Mutating an antibody Fv against glycine cleavage system H protein

Target, glycine cleavage system H protein: MGVVRGCEVPEDLLYNIDNNVWIRKESDGTATVGLTSYACSLAGQIVSYTPKKVGKAVKKDKSCATVESGKWVGPAKTPVSGEVVATNDAVAAKPGLINEDPYGEGWLVKIKPDDWDGETGDLKTGGDALAAFEAKMDSDGFGGC

Starting Fv, numbered sequentially along each chain: VH: QVQLQQSRAELARPGASVKMSCKASGYSFALYDIQWVKQRPGQALEWIGYILPVLDMWKNNQKFKDKATLTADKSSSTAYMQLSSLTSDDSAVYYCAREGKTDHYWGQGTTLTVSS VL: DIVLTQSPAILSVTPGDSVSLSCRASQSVGTELHWYQQRSHESPRLLITYATTLASGIPSRFSGNGSGTDFTLNINSVETEDFGMYFCQQVKSGEYTFGGGTKLEIK

Predicted starting complex, target first:
Amino acid sequence: MGVVRGCEVPEDLLYNIDNNVWIRKESDGTATVGLTSYACSLAGQIVSYTPKKVGKAVKKDKSCATVESGKWVGPAKTPVSGEVVATNDAVAAKPGLINEDPYGEGWLVKIKPDDWDGETGDLKTGGDALAAFEAKMDSDGFGGC
Amino acid sequence: QVQLQQSRAELARPGASVKMSCKASGYSFALYDIQWVKQRPGQALEWIGYILPVLDMWKNNQKFKDKATLTADKSSSTAYMQLSSLTSDDSAVYYCAREGKTDHYWGQGTTLTVSS
Amino acid sequence: DIVLTQSPAILSVTPGDSVSLSCRASQSVGTELHWYQQRSHESPRLLITYATTLASGIPSRFSGNGSGTDFTLNINSVETEDFGMYFCQQVKSGEYTFGGGTKLEIK
């Protein structure tokens, strides 16, 4: 488990650093998308979760789900294009799972990717992701989780 | 020297759209909300919404949900507001402001005139 | 929506007078209320944040008090530069609102 300024950053995930999302390809060819712990620290307590419906097409860097904290509403932007194949009923019942377990039970959507190899080249993982998050935290002026 | 520099005055026709800018300097842009405010001549201030650039998250006044779209470009430290389907009621000065705990900074305003 | 009602609408005074401006909220906003000054043809300027805290660079003749629904901006010994509009703003809910304003003018 990687840690950057007290924020957990699992080293086995792919990250879009600027959009603060992670993606993991599953053995069945689908991919799971969620928010980073850094995103959760910045947003505060999540109180609402509105994913795109199963069957909808989503485009890389566009919304696959909308989340709301006490003050703001905003998109979780998918790292890859594809079709939404699952939404998270546990998060629908308890949106705070996104804060409690962002990398596990707090996942947002599952997508069937259109072109995994063609769209994941700009994503970071492992030590490169840790370095990139630290640089982003510096640029943002963020002190730590 | 925190500064918010707003784009120049706009003249538009009814039904058009305009996009105003608010360029920030002198602070770390990503972590501070940018608020947008409307003021018609001789009228009170009217809150449009705010945006948190680091997360691309926002909140709008319901009155403006179909009128104003708020965005931010972190790489240029610039917030944007797009106003759509313009009418004469949209003629006003529009301000951006940086929210903070004890310091708020205001742009100089952008005047929009909508006339046939 | 939280409605802020400012009174009086117009306040005519002589420099040196001390004045109080009222802002009343339709429901409790705790201490999440700001005061702004707007001189003619200028941008608003923050005076008081969170009901009582003087903003940076604001003279100590300005002060704020109140909580819940009733708030007051005080100006001790009005100076000629103080004439203009004063607005309150609530920031408790995610949808902020402004009051209608009080015009402070020379008698």

All structures here are computer models, and each effect on binding was predicted from a modelled interface rather than measured.

1. VH A30->D gave a much poorer predicted binder than the starting sequence. The alanine, in CDR-H1, had rested against target D140, whereas the mutant could not be placed on the target with confidence. Aspartate would bring one negative charge up to another, so repulsion is a likely cause. The mutation was discarded.

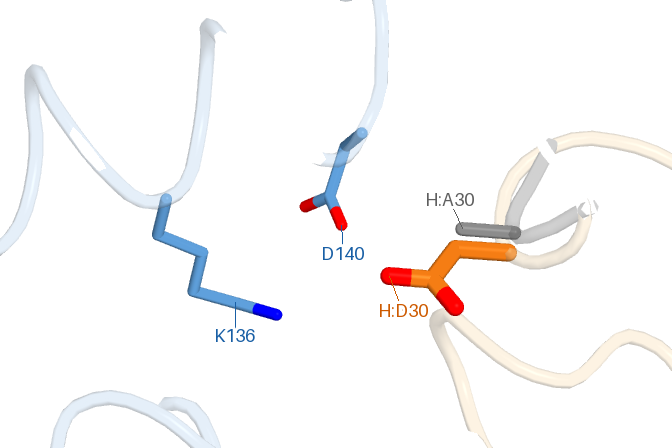
VH A30->D, laid onto the parent's pose, is shown with target K136 and D140, with the old side chain in gray, the new one in orange and the target's residues in blue. These views use one predicted model apiece and draw its polar contacts as dashes; some don't hold up in repeat predictions, and the text doesn't count them.

2. With VH L52->I, the modelled interaction became much weaker. This CDR-H2 leucine had lain against target W72, and no reliable pose emerged once it was replaced. Isoleucine is the same size and similarly hydrophobic, but it branches closer to the backbone. The result suggests that shape matters beside the tryptophan ring, and leucine was kept.

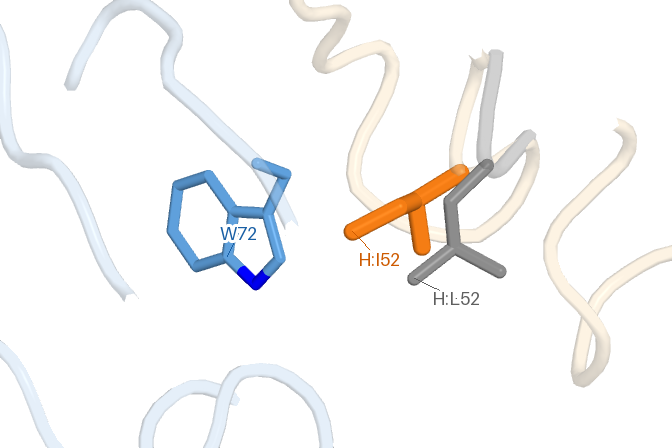
VH L52->I is shown beside target W72.

3. VH L31->E also made the Fv a far poorer predicted binder. In the parent sequence, this CDR-H1 leucine touched target D140, G141 and F142; the mutant's position on the target was uncertain. Glutamate probably gave up nonpolar contact with the phenylalanine while adding an unfavorable charge near the aspartate. The parent sequence stayed as it was.

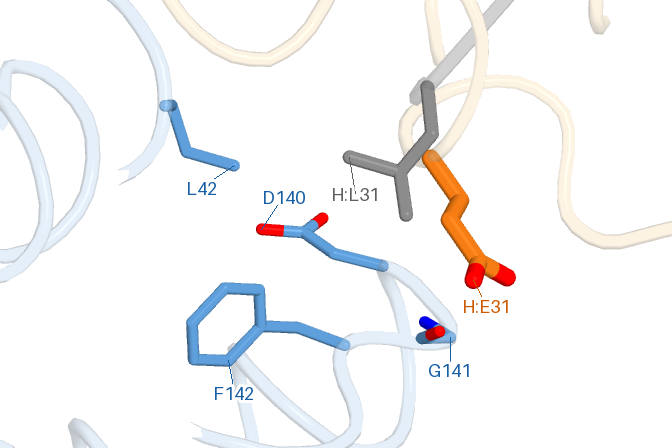
VH L31->E is shown with target L42, D140, G141 and F142.

4. The mutation VH Y50->E weakened the modelled interaction and was dropped. The CDR-H2 tyrosine had hydrogen-bonded to the backbone of target K71 and packed against both K71 and W72. Glutamate might seem a natural partner for that lysine, but the model settled on no dependable arrangement. Target K71 already had salt bridges to VH D33 and E99, so another acid may have crowded the area with negative charge.

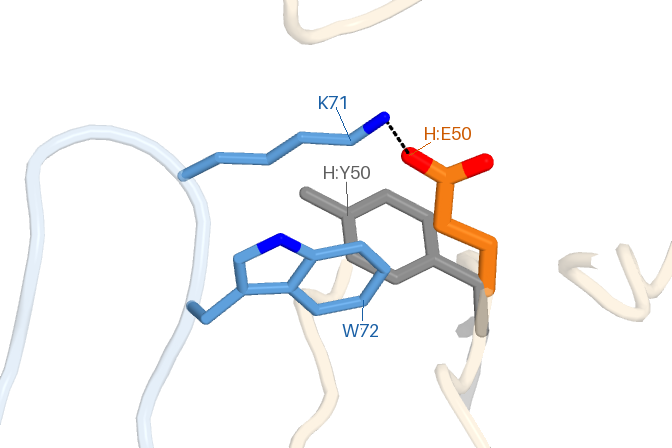
VH Y50->E is shown next to target K71 and W72.

5. VH D56->I produced a much poorer predicted binder. The aspartate, in CDR-H2, had formed a salt bridge with target K77, which an uncharged, hydrophobic side chain cannot do. The mutant had no trustworthy pose to inspect, but loss of the charge pair is the simplest explanation. Aspartate was retained.

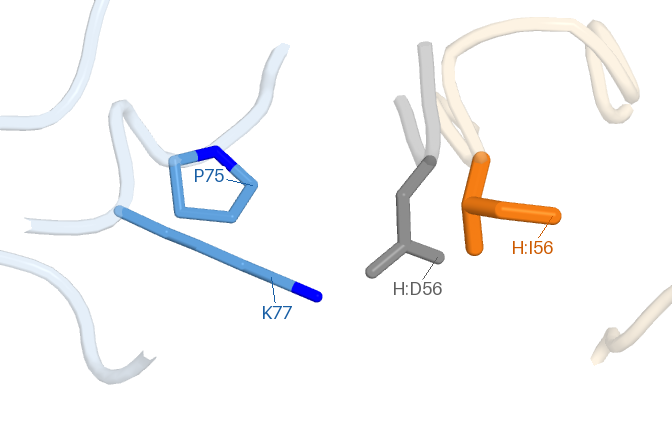
VH D56->I is shown with target P75 and K77.

6. After VH L31->D, the modelled interaction was far weaker, and again the complex could not be built with confidence. Like glutamate, aspartate put an acid where leucine had covered target D140, G141 and F142. Both lengths of acidic side chain had now fared badly, which points to their shared chemistry as the problem. Leucine remained in the parent sequence.

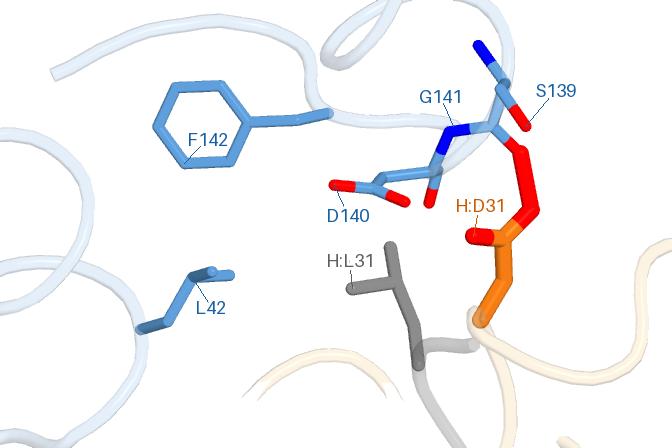
VH L31->D is shown among target L42, S139, D140, G141 and F142.

7. VH Y50->K gave a better predicted binder and became the parent sequence. Lysine kept the contact with target W72 but, in this model, neither touched target K71 nor hydrogen-bonded to its backbone. Elsewhere, VH L31 gained contact with target L42, while VH D33 lost its salt bridge to K71 and its hydrogen bond to W72. These contacts alone do not explain the improvement. A lysine can lay its long chain and positive tip against an aromatic ring, and it may also have offset the nearby antibody acids; either would fit the opposite result with glutamate.

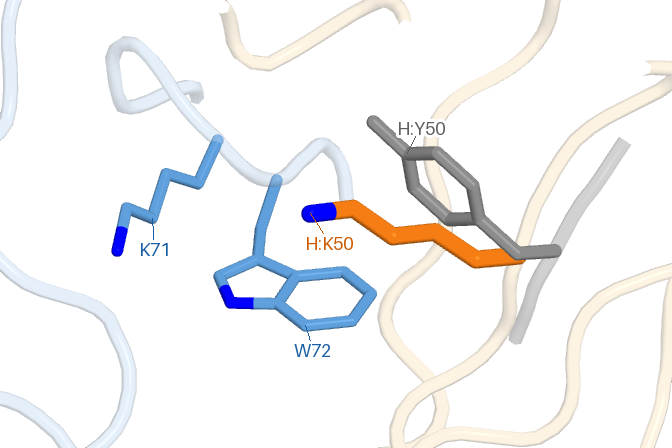
VH Y50->K is shown beside target K71 and W72.

8. VH L31->S weakened the modelled interaction relative to the new parent sequence. Leucine had spanned target L42, D140, G141 and F142. Serine touched only D140, adding a hydrogen bond to its backbone, and that bond apparently did not repay the lost nonpolar surface. Together with the two acidic mutants, this suggests that the position needs hydrophobic bulk as well as freedom from negative charge. The serine was not carried forward.

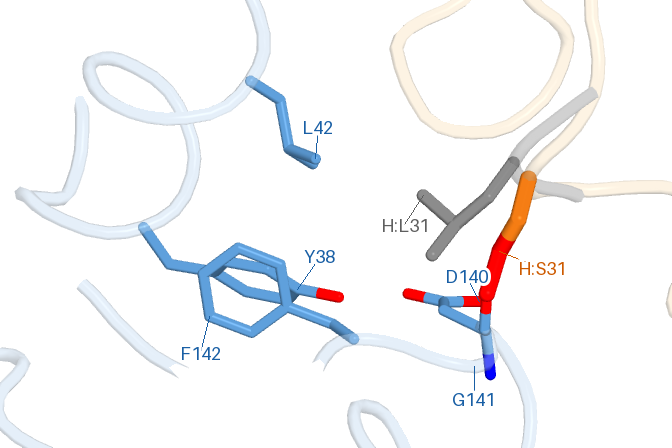
VH L31->S is shown with target Y38, L42, D140, G141 and F142.

9. A better predicted binder came from VH M57->F, which joined K50 in the parent sequence. In CDR-H2, methionine had contacted target A43, W72, V73 and G74. Phenylalanine preserved all of these and also reached target V67 and P75, so its broad, rigid ring probably filled this largely nonpolar patch more completely. Over in CDR-H1, VH S28 regained a hydrogen bond to the backbone of target D140 that had been present in the starting model.

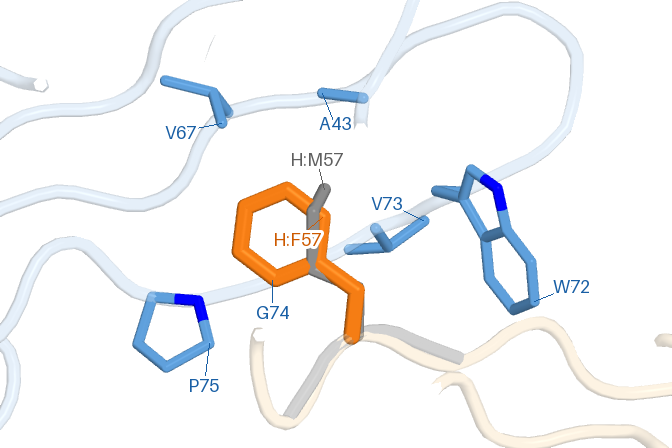
VH M57->F is shown against target A43, V67, W72, V73, G74 and P75.

10. VH A30->H left the modelled interaction much weaker and was rejected. Histidine replaced alanine's packing against target D140 with a hydrogen bond to the same residue, but VH S28 lost its bond to the D140 backbone. A new hydrogen bond was thus no guarantee of a gain. Since aspartate and histidine are both larger and more polar than alanine, the position may simply suit a small nonpolar side chain.

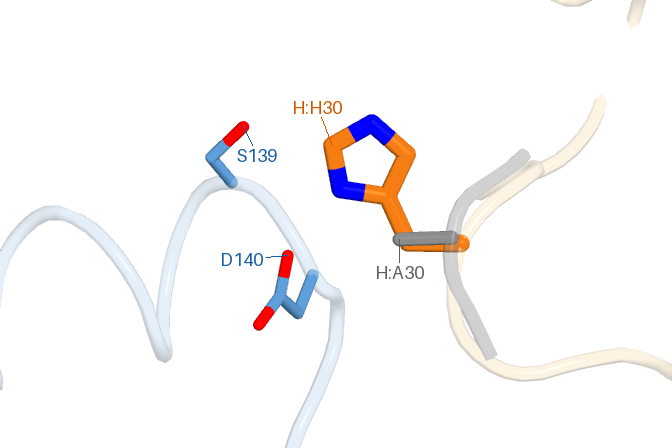
VH A30->H is shown near target S139 and D140.

11. With VH L55->M, the mutant was about as good a predicted binder as the parent sequence, which was left unchanged. The CDR-H2 leucine had touched target N20, A39, L42 and A43, and methionine reached all but A43. Nearby, VH F57 lost contact with target V67, V73 and P75. The position seemed to tolerate another hydrophobic residue of similar size, and the lost contacts carried no clear predicted cost.

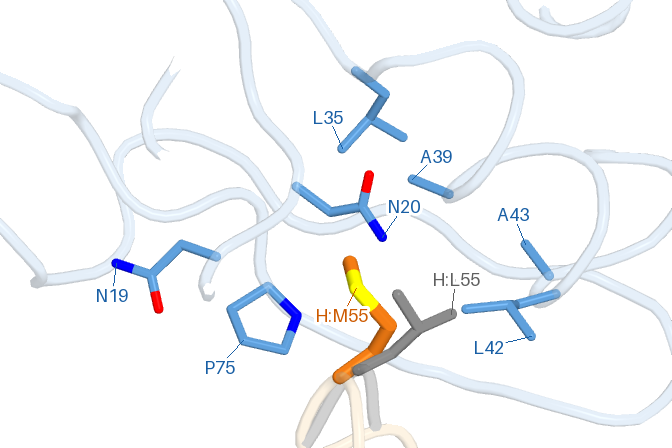
VH L55->M is shown with target N19, N20, L35, A39, L42, A43 and P75.

12. The mutant VH F57->T was a far poorer predicted binder, with no well-defined placement on the target. Phenylalanine had covered target A43, V67 and the stretch from W72 to P75. Threonine is short and partly polar, and presumably left much of that surface uncovered. The order of phenylalanine, then methionine, then threonine is consistent with a preference for a large hydrophobic side chain, and phenylalanine stayed.

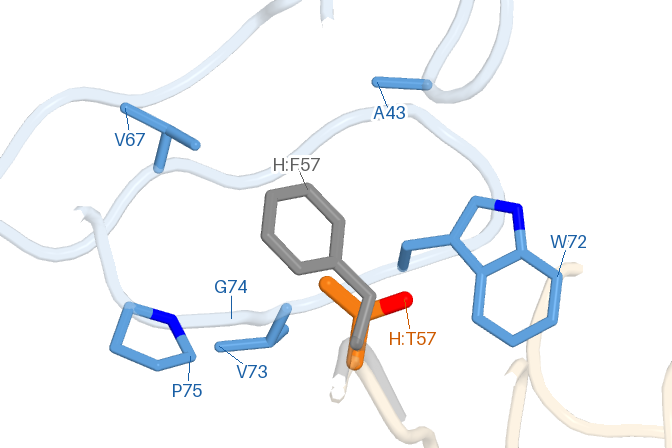
VH F57->T is shown with target A43, V67, W72, V73, G74 and P75.

13. VH D33->T strengthened the modelled interaction and was adopted into the parent sequence. This CDR-H1 aspartate had lost its polar bonds when VH K50 arrived, and by now it only leaned on target W72. Threonine made the same contact, while VH S28 lost its hydrogen bond to the backbone of target D140, so the contacts offer no direct explanation. One possibility is that a neutral side chain with a methyl group sat more comfortably against the ring than a charge lacking a partner on the target.

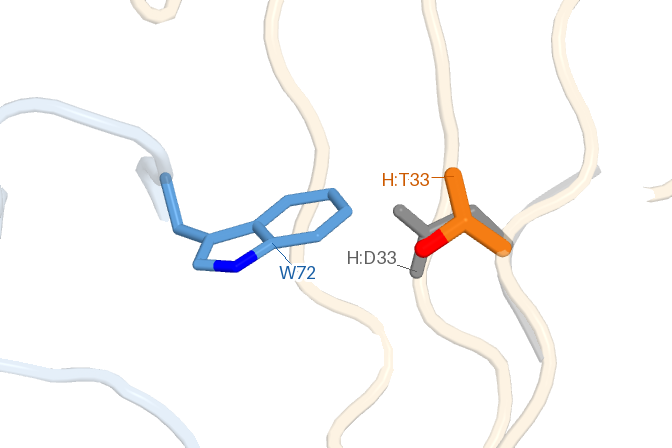
VH D33->T is shown beside target W72.

14. Introducing VH L52->E made the modelled interaction far weaker. Leucine had still been packed against target W72, and the glutamate mutant yielded no credible pose. Placing a carboxylate against the tryptophan would probably be costly. Because even isoleucine had fared badly here, both hydrophobicity and leucine's particular shape seemed to matter, and the parent sequence kept L52.

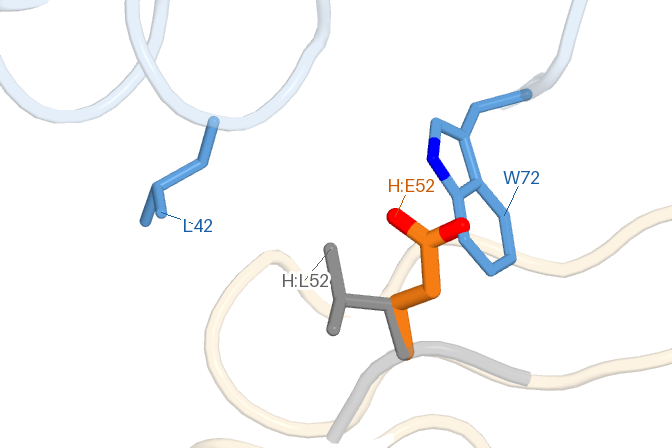
VH L52->E, laid onto the parent's pose, is shown with target L42 and W72.

15. The reversion VH K50->Y gave a much poorer predicted binder, so lysine was kept. In the current parent sequence, lysine hydrogen-bonded to the backbone of target K71 and lay against W72. Tyrosine did both as well, and the only loss elsewhere was the contact between VH L55 and target A43, which seems too little to explain so large a drop. The mutant did show that the preference for lysine persisted alongside VH T33 and F57, and so did not depend on an acid at VH position 33.

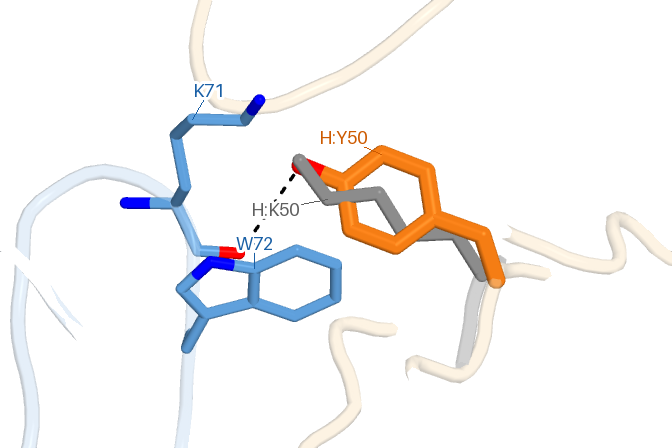
VH K50->Y is shown next to target K71 and W72.

The best design combined VH D33->T + Y50->K + M57->F, with VL unchanged. It was a far better predicted binder than the starting Fv, and its interface was modelled with confidence.

Final Fv: VH: QVQLQQSRAELARPGASVKMSCKASGYSFALYTIQWVKQRPGQALEWIGKILPVLDFWKNNQKFKDKATLTADKSSSTAYMQLSSLTSDDSAVYYCAREGKTDHYWGQGTTLTVSS VL: DIVLTQSPAILSVTPGDSVSLSCRASQSVGTELHWYQQRSHESPRLLITYATTLASGIPSRFSGNGSGTDFTLNINSVETEDFGMYFCQQVKSGEYTFGGGTKLEIK

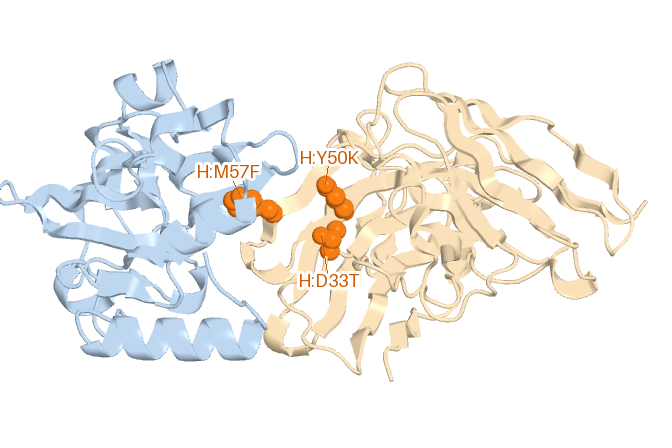
The final complex is shown with the target in pale blue, the Fv in pale orange and the side chains that differ from the start as orange spheres.

The predictions favor an interface carried by CDR-H1 and CDR-H2 of VH and centered on target W72. Around that ring, they favor leucine at VH 52, lysine over tyrosine or glutamate at VH 50, and neutral threonine over aspartate at VH 33. VH 57 is best filled by a large hydrophobic residue, with phenylalanine reaching across target A43, V67 and W72 to P75. VH 55 accepts leucine or methionine against the target helix bearing A39 and L42. Near target D140, the models prefer a small alanine at VH 30 and a leucine at VH 31 that extends to target L42 and F142.

Among the polar contacts, the predictions support keeping VH D56 paired with target K77. The final model also has a salt bridge from VH K59 to target E68 and a backbone hydrogen bond between VH W58 and target V73, although neither was tested by mutation. The changes to avoid, on these predictions, are acids at VH 30, 31, 50 and 52, histidine at VH 30, isoleucine at VH 52 or 56, and small polar residues in place of the hydrophobic side chains at VH 31 and 57.